Designing a nanobody against ribosomal protein L24

The target is 50S ribosomal protein L24 from Bertelyvirus: MSPTEVKKKIKVGSRVRIRKGTPVFAEGHGDKPVRTVARPSWVNVNTLTPRGKVGWIGSGNKQYLVAIGAIEDMEDFS

The starting nanobody, numbered sequentially along its chain: QVQLVESGGGLVQPGGSLRLSCAASGSSISGSNVGWYRQAPGKQRELVAHISSSGSTLYADSVKGRFTISRDNAKNTVYLQMNSLKPEDTAVYYCNEYRIYGDDDTGYDPTTSNSWGQGTQVTVSS

Co-folded model of the target and the binder:
């Protein structure tokens, strides 16, 4: 999907695929990435920020963020 | 396949309490992360509370101190205790479960559980 289509359709509860190589940020850790996505990965969106970040909750209830432009695909919201 | 059914919603006065249940069937949720979400008319769905497979909890700021999420893996059920209810808590409440596989904090492999219930209506009105 194009970035424009993702921005129009994405919402809290969407399941989205993050492309390989995406820098991942953690809430509260500033602007330095905590890791890079090693392979295309699906996450369940729990946060959308006004600045175009997409967030999910990982293990240990840590919140992670990527730029919305890193989303390469979405499942339909049911 | 996990199927989820929410229950416990209803009409309640401000200051009242409700306990929502998210009952799972088809598979155990003991390894799943479970979240409660809500959606009011004309608004985006928002996270309310989240409980990890290990029992760690996280709450939206708007509900901290008033809502408590818990799990009973023996009953295959997750609960949301809602106290001190306000009119702005009025919404359809949904539960969601999913699993994280692999050694990074993504669900990159193979995954798949990502189950949602049908929702239960909570109405708080004076």
């Amino acid at each position: 999907m194009s970035p424009t289509e993702v921005k129009k359709k994405i919402k809290v509860g969407s399941r989205v695929r993050i492309r390989k190589g995406t820098p991942v940020f953690a809430e509260g850790h500033g602007d330095k990435p905590v890791r890079t996505v090693a392979r295309p990965s699906w996450v369940n969106v729990n946060t959308l920020t006004p600045r175009g970040k997409v967030g999910w909750i990982g293990s240990g209830n840590k919140q992670y963020l990527v730029a919305i432009g890193a989303i390469e695909d979405m499942e339909d919201f049911s | 396949q996990v199927q989820l059914v929410e229950s416990g919603g209803g009409l309640v006065q401000p200051g009242g309490s409700l306990r929502l249940s998210c009952a799972a069937s088809g598979s155990s949720i003991s390894g799943s992360n479970v979240g409660w979400y809500r959606q009011a008319p004309g608004k985006q769905r928002e996270l309310v509370a989240h409980i990890s497979s290990s029992g760690s909890t996280l709450y939206a700021d708007s509900v901290k101190g008033r809502f408590t999420i818990s799990r009973d893996n023996a009953k295959n059920t997750v609960y949301l205790q809602m106290n001190s209810l306000k009119p702005e808590d009025t919404a359809v409440y949904y539960c969601n479960e999913y699993r994280i596989y692999g050694d990074d904090d993504t669900g990159y492999d193979p995954t798949t559980s990502n189950s949602w219930g049908q929702g239960t209506q909570v109405t708080v009105s004076s």

Every structure and effect on binding described here comes from computation, not experiment.

1. The first variant is G107F+Y108I, in CDR3. Gly107 only grazes target Trp42, and Tyr108 brushes target Arg39, Ser41 and Trp42. Predicted binding is better than that of the starting design, and both mutations are kept. The pose shifts: Phe107 lies against target Ser41, Val43 and Trp56, while Ile108 meets target Arg15, Trp42 and Val43 and forms a backbone hydrogen bond with Trp42. The pair probably helps by covering hydrophobic strand surface.

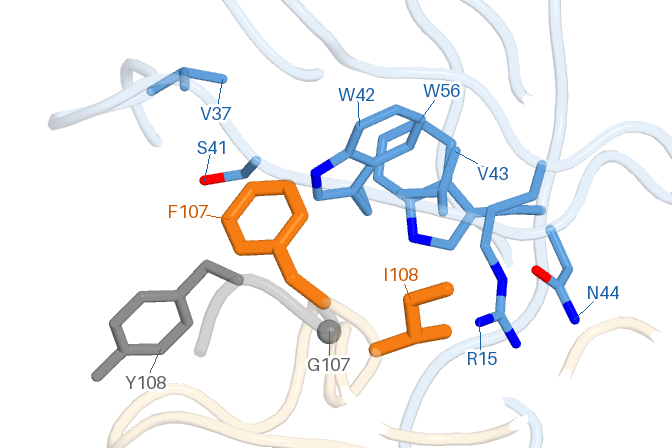
G107F+Y108I near target Trp42, Val43 and Trp56, with old side chains gray, new ones orange and target residues blue. Dashes in these pictures mark polar contacts in a single prediction; the discussion ignores those that don't recur across predictions.

2. S54G+L58Y alters CDR2, where Ser54 has no lasting contact and Leu58 rests against target Asn61 and Gln63. With these mutations, the binder may well bind more avidly, according to the model, so both carry forward. Gly54 remains unengaged, Tyr58 meets target Ile57, and hydrogen bonds to target Asn44 and Arg15 appear elsewhere. Neither mutation can be credited individually.

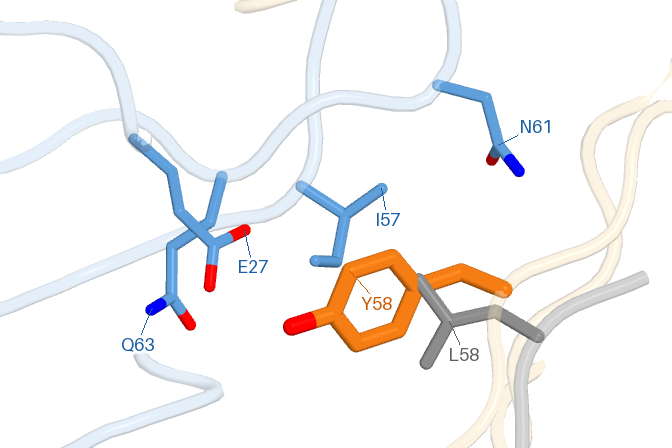
L58Y beside target Ile57, Asn61 and Gln63.

3. Y101D+D105E+S113A returns to CDR3. Tyr101 makes no steady contact, Asp105 touches target Ser59, and the Ser113 backbone hydrogen-bonds to target Arg15. The mutations leave a stronger predicted binder, which becomes the best design so far. Glu105 and Ala113 make only faint contact, but Asp101 and the binder's existing Asp103 both form salt bridges with target Arg39. Charge complementarity is a plausible explanation.

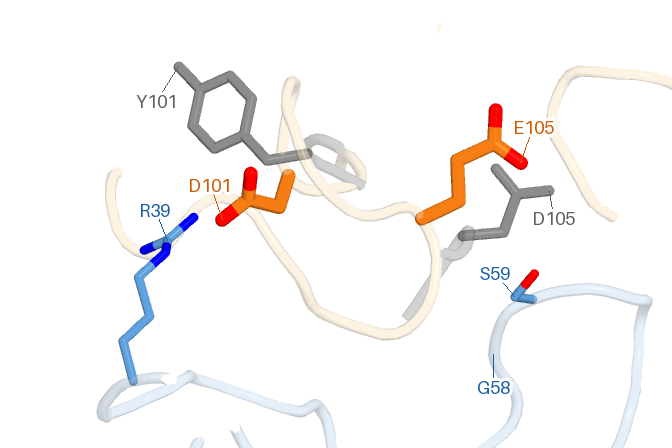
Y101D and D105E with target Arg39, Gly58 and Ser59.

4. H50W replaces a CDR2 histidine that sits against target Ile57. Put simply, it is predicted to make the binder stick far less tightly, and His50 stays. The model finds no reliable placement for the variant. Tryptophan's double ring may be too large for this spot.

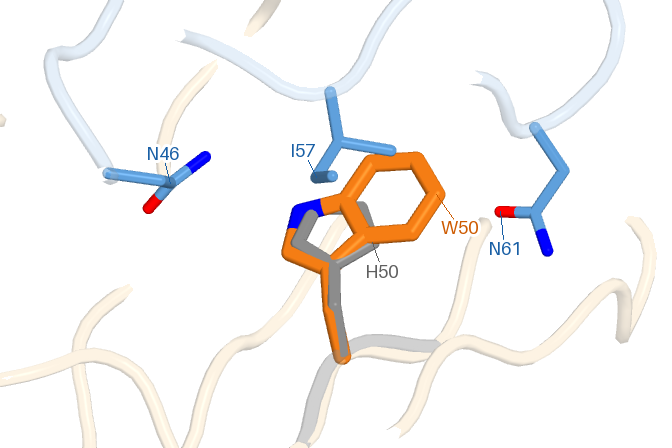
H50W overlaid on the earlier pose, near target Asn46, Ile57 and Asn61.

5. In T57I+F107Y, the outgoing Thr57 hydrogen-bonds through its backbone to target Asn61, and Phe107 contacts target Arg35, Ser41, Val43 and Trp56. The pair makes computed binding much weaker and is dropped. Ile57 retains the backbone bond, but Tyr107 loses target Arg35 and Trp56. The added hydroxyl may suit this largely nonpolar site poorly, although T57I could also contribute.

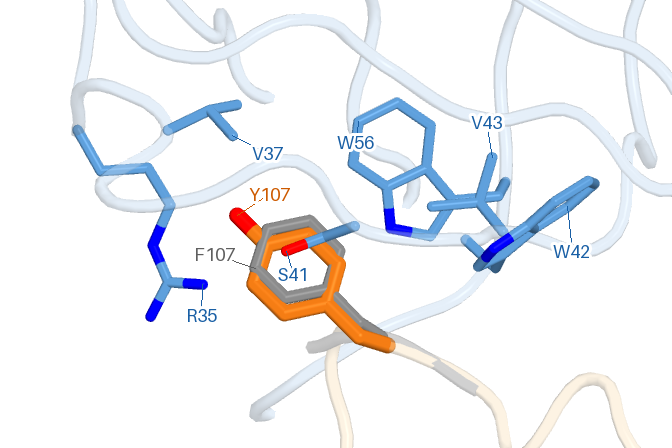
F107Y among target Arg35, Ser41, Val43 and Trp56.

6. Y58T removes a tyrosine that now hydrogen-bonds to target Glu27 and leans on target Ile57 and Gln63. Predicted binding is far worse than that of the best design so far, which keeps Tyr58. No trustworthy complex emerges. A short, branched threonine probably cannot cover enough of this surface.

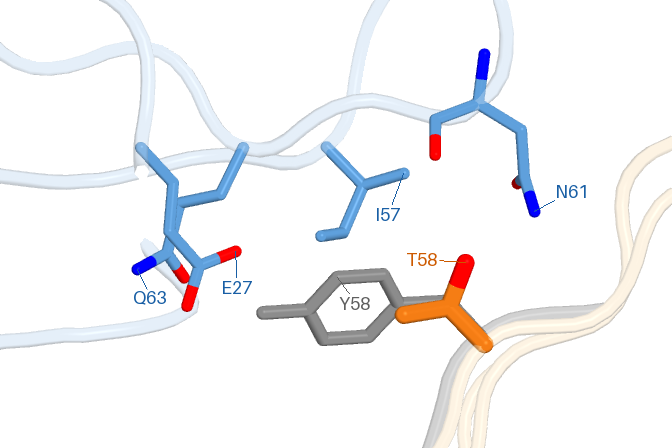
Y58T overlaid on the earlier pose, near target Glu27, Ile57 and Gln63.

7. T57S+Y58H+A113Y changes the same tyrosine, along with Thr57, whose backbone bonds to target Asn61, and Ala113, which skims target Arg15. The model suggests this variant may well bind far less avidly, and it is discarded. Its position on the target is uncertain. Histidine may be too polar at 58, but three simultaneous mutations obscure the cause.

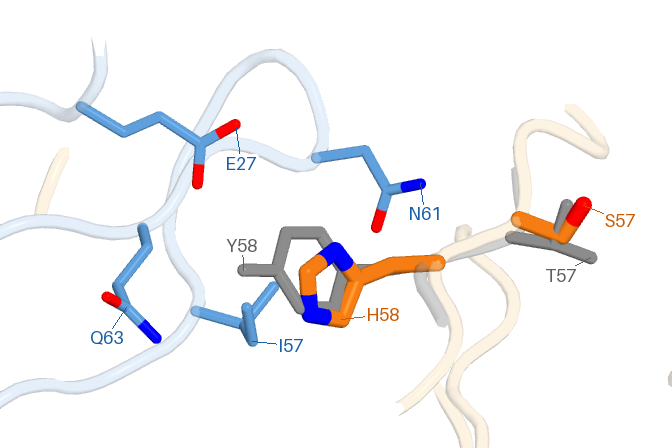
T57S and Y58H near target Glu27, Ile57, Asn61 and Gln63.

8. Y98R+D101H+A113G involves Tyr98, which lies against target Asn44, Asp101, which pairs with target Arg39, and the lightly engaged Ala113. It leaves a much weaker predicted binder and is not kept. No dependable pose results. Adding a positive charge and removing a negative one plausibly works against this arginine-rich face.

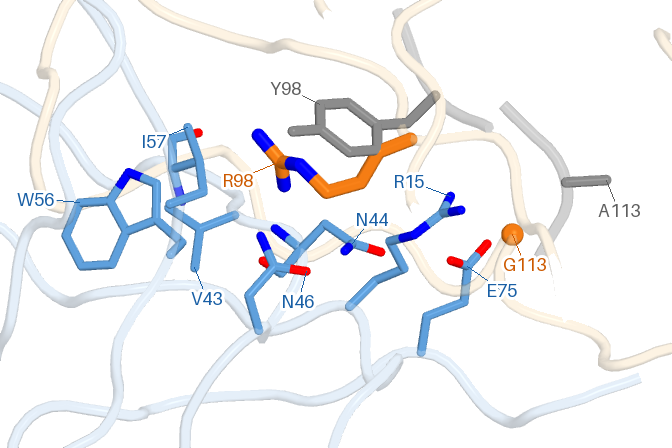
Y98R and A113G overlaid on the earlier pose, near target Arg15, Asn44 and Asn46.

9. Y58L+D101Y restores two starting residues, in place of the tyrosine at target Glu27, Ile57 and Gln63 and the aspartate at target Arg39. In the model, the binder sticks far less tightly, so the pair is set aside. Leu58 returns to target Asn61 and Gln63, Tyr101 finds no steady partner, and framework contacts with target Val12, Asn44 and Asn46 are lost. The missing salt bridge is one suspect, but this variant alone cannot separate the mutations.

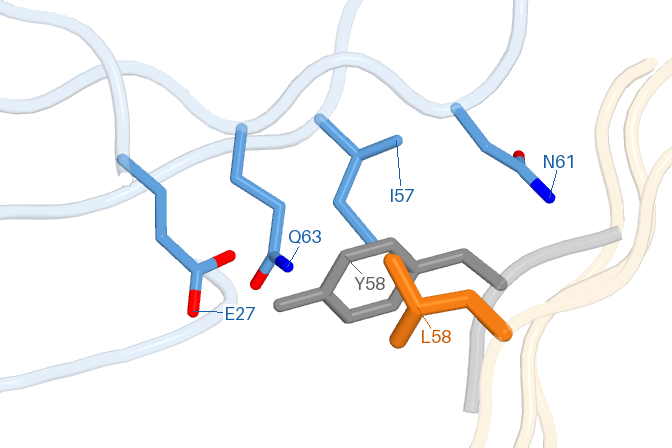
Y58L with target Glu27, Ile57, Asn61 and Gln63.

10. P110T replaces the CDR3 proline that rests on target Trp42. It makes predicted binding much weaker, and Pro110 is retained. The variant cannot be positioned with confidence. Proline stacks well against aromatic rings and stiffens loops, and threonine probably sacrifices both advantages.

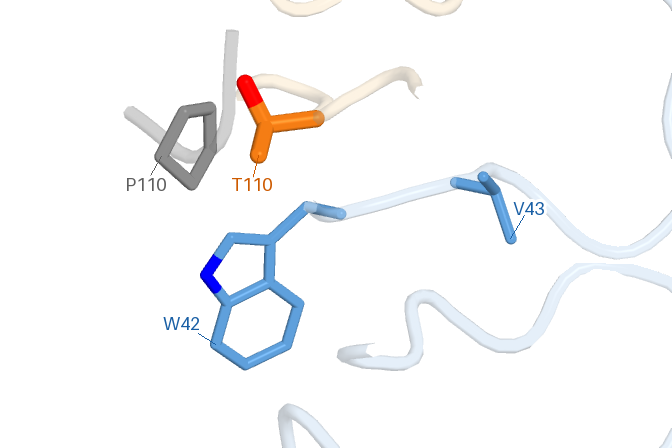
P110T overlaid on the earlier pose, beside target Trp42 and Val43.

11. S56D+P110I+T112W changes Ser56, which touches target Asn61, Pro110 at target Trp42, and Thr112, whose backbone bonds to target Arg15. Computed binding is far worse than that of the best design so far, and none is kept. Again the pose is unresolved. This fits a need for proline at 110, though the other two mutations may share the blame.

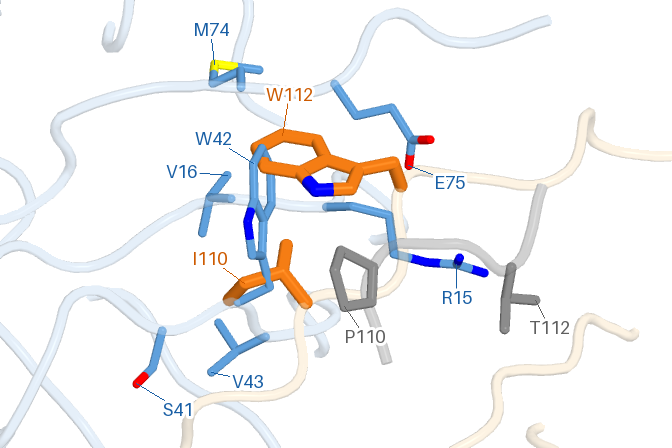
P110I and T112W overlaid on the earlier pose, near target Arg15, Trp42 and Val43.

12. Y58N puts a small amide where tyrosine reaches target Glu27, Ile57 and Gln63. The binder is expected to bind far less avidly, so the mutation is rejected. The model settles on no convincing arrangement. As with threonine, a small polar side chain seems an inadequate substitute for nonpolar bulk.

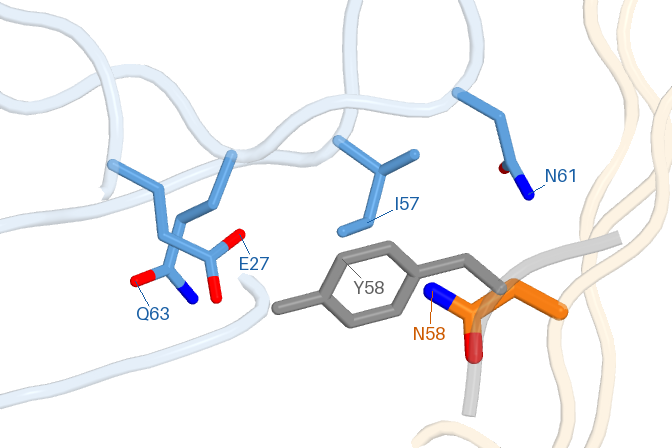
Y58N near target Glu27, Ile57, Asn61 and Gln63.

13. Y58L, now alone, again gives up the tyrosine's contacts with target Glu27, Ile57 and Gln63. It leaves a stronger predicted binder and becomes the best design so far. Leu58 nestles against target Asn61 and Gln63. The binder's His50 and Ser56 gain hydrogen bonds to that asparagine, while Thr57 loses one. Leucine apparently lets CDR2 sit more favorably here. Since variant 9 differs from this one only by D101Y, its loss traces to replacing Asp101.

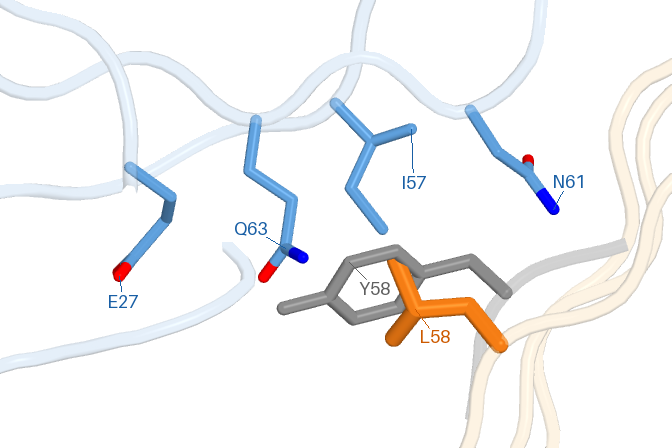
Y58L beside target Glu27, Ile57, Asn61 and Gln63.

14. I100M+A113T replaces Ile100, which covers target Gly58 and Ser59, and Ala113, at the fringe of target Arg15. Put simply, the binder is predicted to stick far less tightly, and both originals stay. The pose moves, and neither new residue holds a contact. Compact isoleucine may fit this stretch better than flexible methionine, although its role is not isolated.

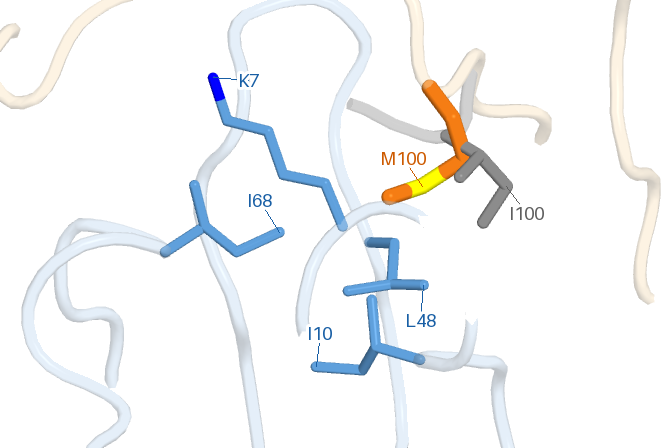
I100M in the variant's pose, with target Lys7, Ile10, Leu48 and Ile68.

15. E97Q+T106W affects Glu97, whose backbone bonds to target Arg15, and Thr106, which hydrogen-bonds to target Arg35 and Trp56 and touches target Tyr64. The pair makes modelled binding much weaker and is abandoned. No credible complex is found. Tryptophan could crowd the threonine's niche, and losing the glutamate's charge may also hurt.

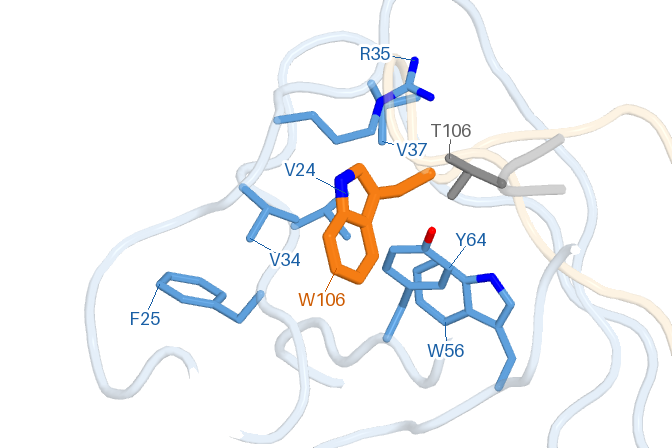
T106W overlaid on the earlier pose, among target Arg35, Trp56 and Tyr64.

16. In F107Y+T112G+A113Y, the outgoing Phe107 spans target Arg35, Val37, Ser41, Val43 and Trp56. Thr112 bonds through its backbone to target Arg15, which Ala113 just brushes. Predicted binding is far worse than that of the best design so far, which stands. Positions 112 and 113 keep their contacts, but Tyr107 loses target Arg35 and Val37, and the binder's Asn114 leaves target Gly13 and Phe77. Tyrosine at 107 is again a suspect, though again not tested alone.

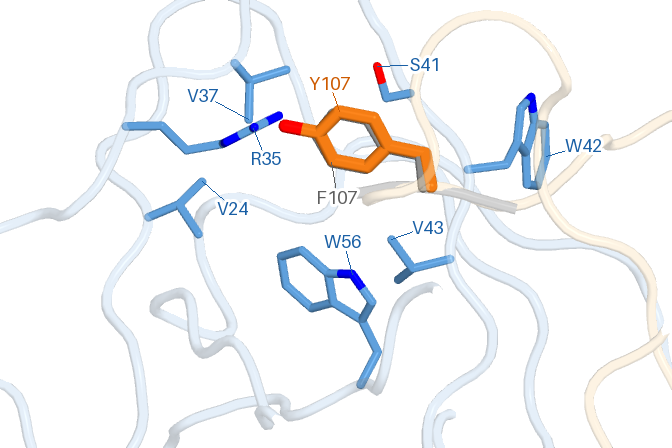
F107Y with target Arg35, Val37, Val43 and Trp56.

17. L58F puts an aromatic ring where leucine meets target Asn61 and Gln63. The model suggests the binder may well bind less avidly, so Leu58 remains. Phe58 keeps target Gln63 but trades Asn61 for Ile57, much as tyrosine does. A ring seems tolerable here, yet less well fitted than leucine.

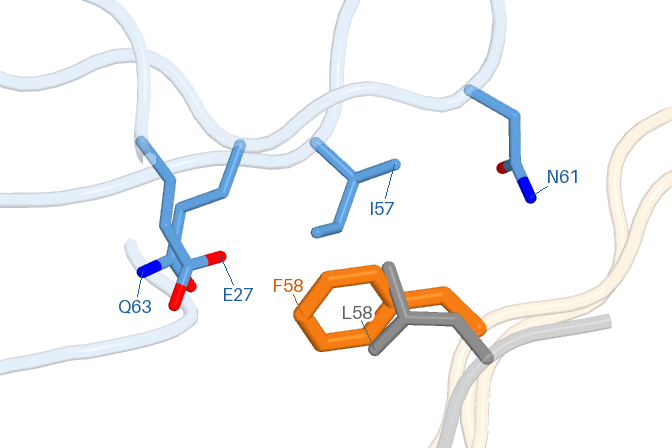
L58F beside target Ile57, Asn61 and Gln63.

18. E97W+F107T replaces Glu97, backbone-bonded to target Arg15, and Phe107, with its broad contact around target Val43 and Trp56. It leaves a much weaker predicted binder and is not adopted. Trp97 hardly reaches target Arg15, and Thr107 offers only a hydrogen bond to target Ser41. Lost hydrophobic coverage is a likely contributor.

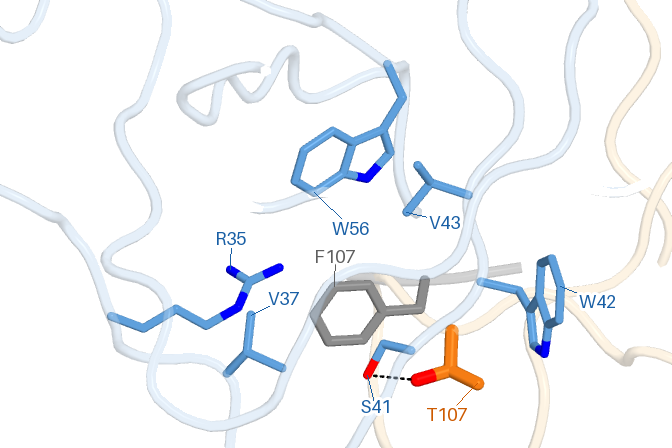
F107T near target Val37, Ser41, Val43 and Trp56.

19. L58F+F107L+I108K changes Leu58 at target Asn61 and Gln63, Phe107 at target Val43 and Trp56, and Ile108, which contacts target Arg15 and Trp42 through Asn44. The binder is predicted to stick far less tightly, and all three are discarded. The pose is indeterminate. L58F alone costs less, which implicates the CDR3 mutations: leucine may underfill the phenylalanine's site, and lysine may be repelled by target Arg15.

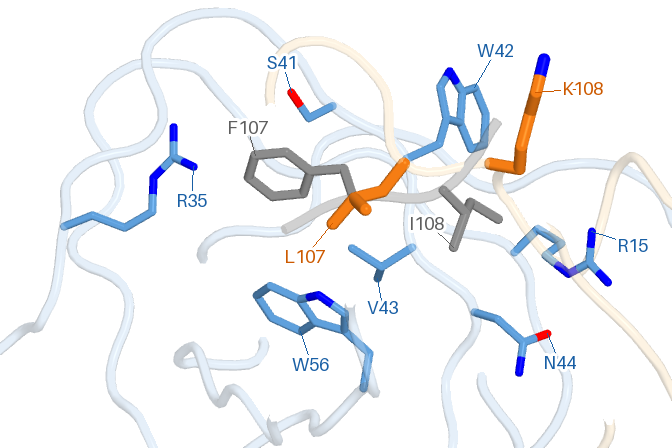
F107L and I108K overlaid on the earlier pose, near target Arg15, Trp42, Val43 and Trp56.

The best design overall is variant 13, predicted to bind far better than the start. It carries S54G+Y101D+D105E+G107F+Y108I+S113A: QVQLVESGGGLVQPGGSLRLSCAASGSSISGSNVGWYRQAPGKQRELVAHISSGGSTLYADSVKGRFTISRDNAKNTVYLQMNSLKPEDTAVYYCNEYRIDGDDETFIDPTTANSWGQGTQVTVSS

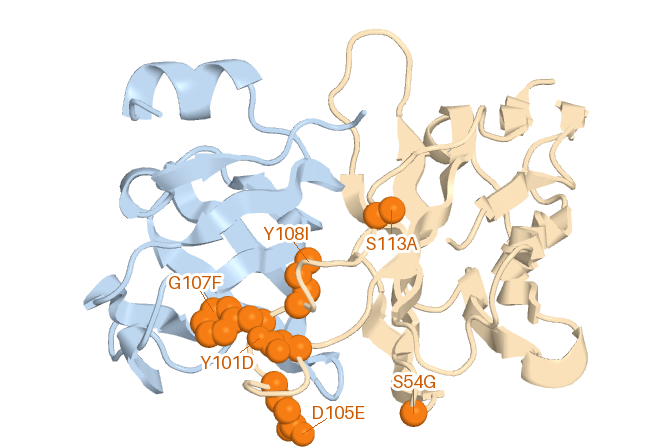
The final complex, with the target pale blue, the binder pale orange and side chains that differ from the start as orange spheres.

The predictions favor a CDR3 that covers the target's strands around Trp42, Val43 and Trp56. The binder's Thr106 supplies a small hydrogen-bonding side chain, Phe107 a nonpolar ring, Ile108 aliphatic bulk and Pro110 a rigid partner for the target's Trp42. Of these, only the proline's importance is tested in isolation. Nearby, the binder's Tyr98 and Ile100 cover target Asn44, Gly58 and Ser59.

Acidic residues appear to suit this arginine-rich face. The binder's Asp104 pairs with target Arg35, and aspartate is strongly favored over tyrosine at 101, although its salt bridge is not a steady feature of the final model. In CDR2, the predictions favor His50 and Leu58 around target Ile57, Asn61 and Gln63, while framework Tyr37 hydrogen-bonds to target Asn44 and Asn46.

The clearest things to avoid are tryptophan at 50, small polar residues at 58 and threonine at 110. Less certainly, because these mutations come only in combinations, the predictions also disfavor replacing Phe107, enlarging Thr106 and adding positive charge to CDR3.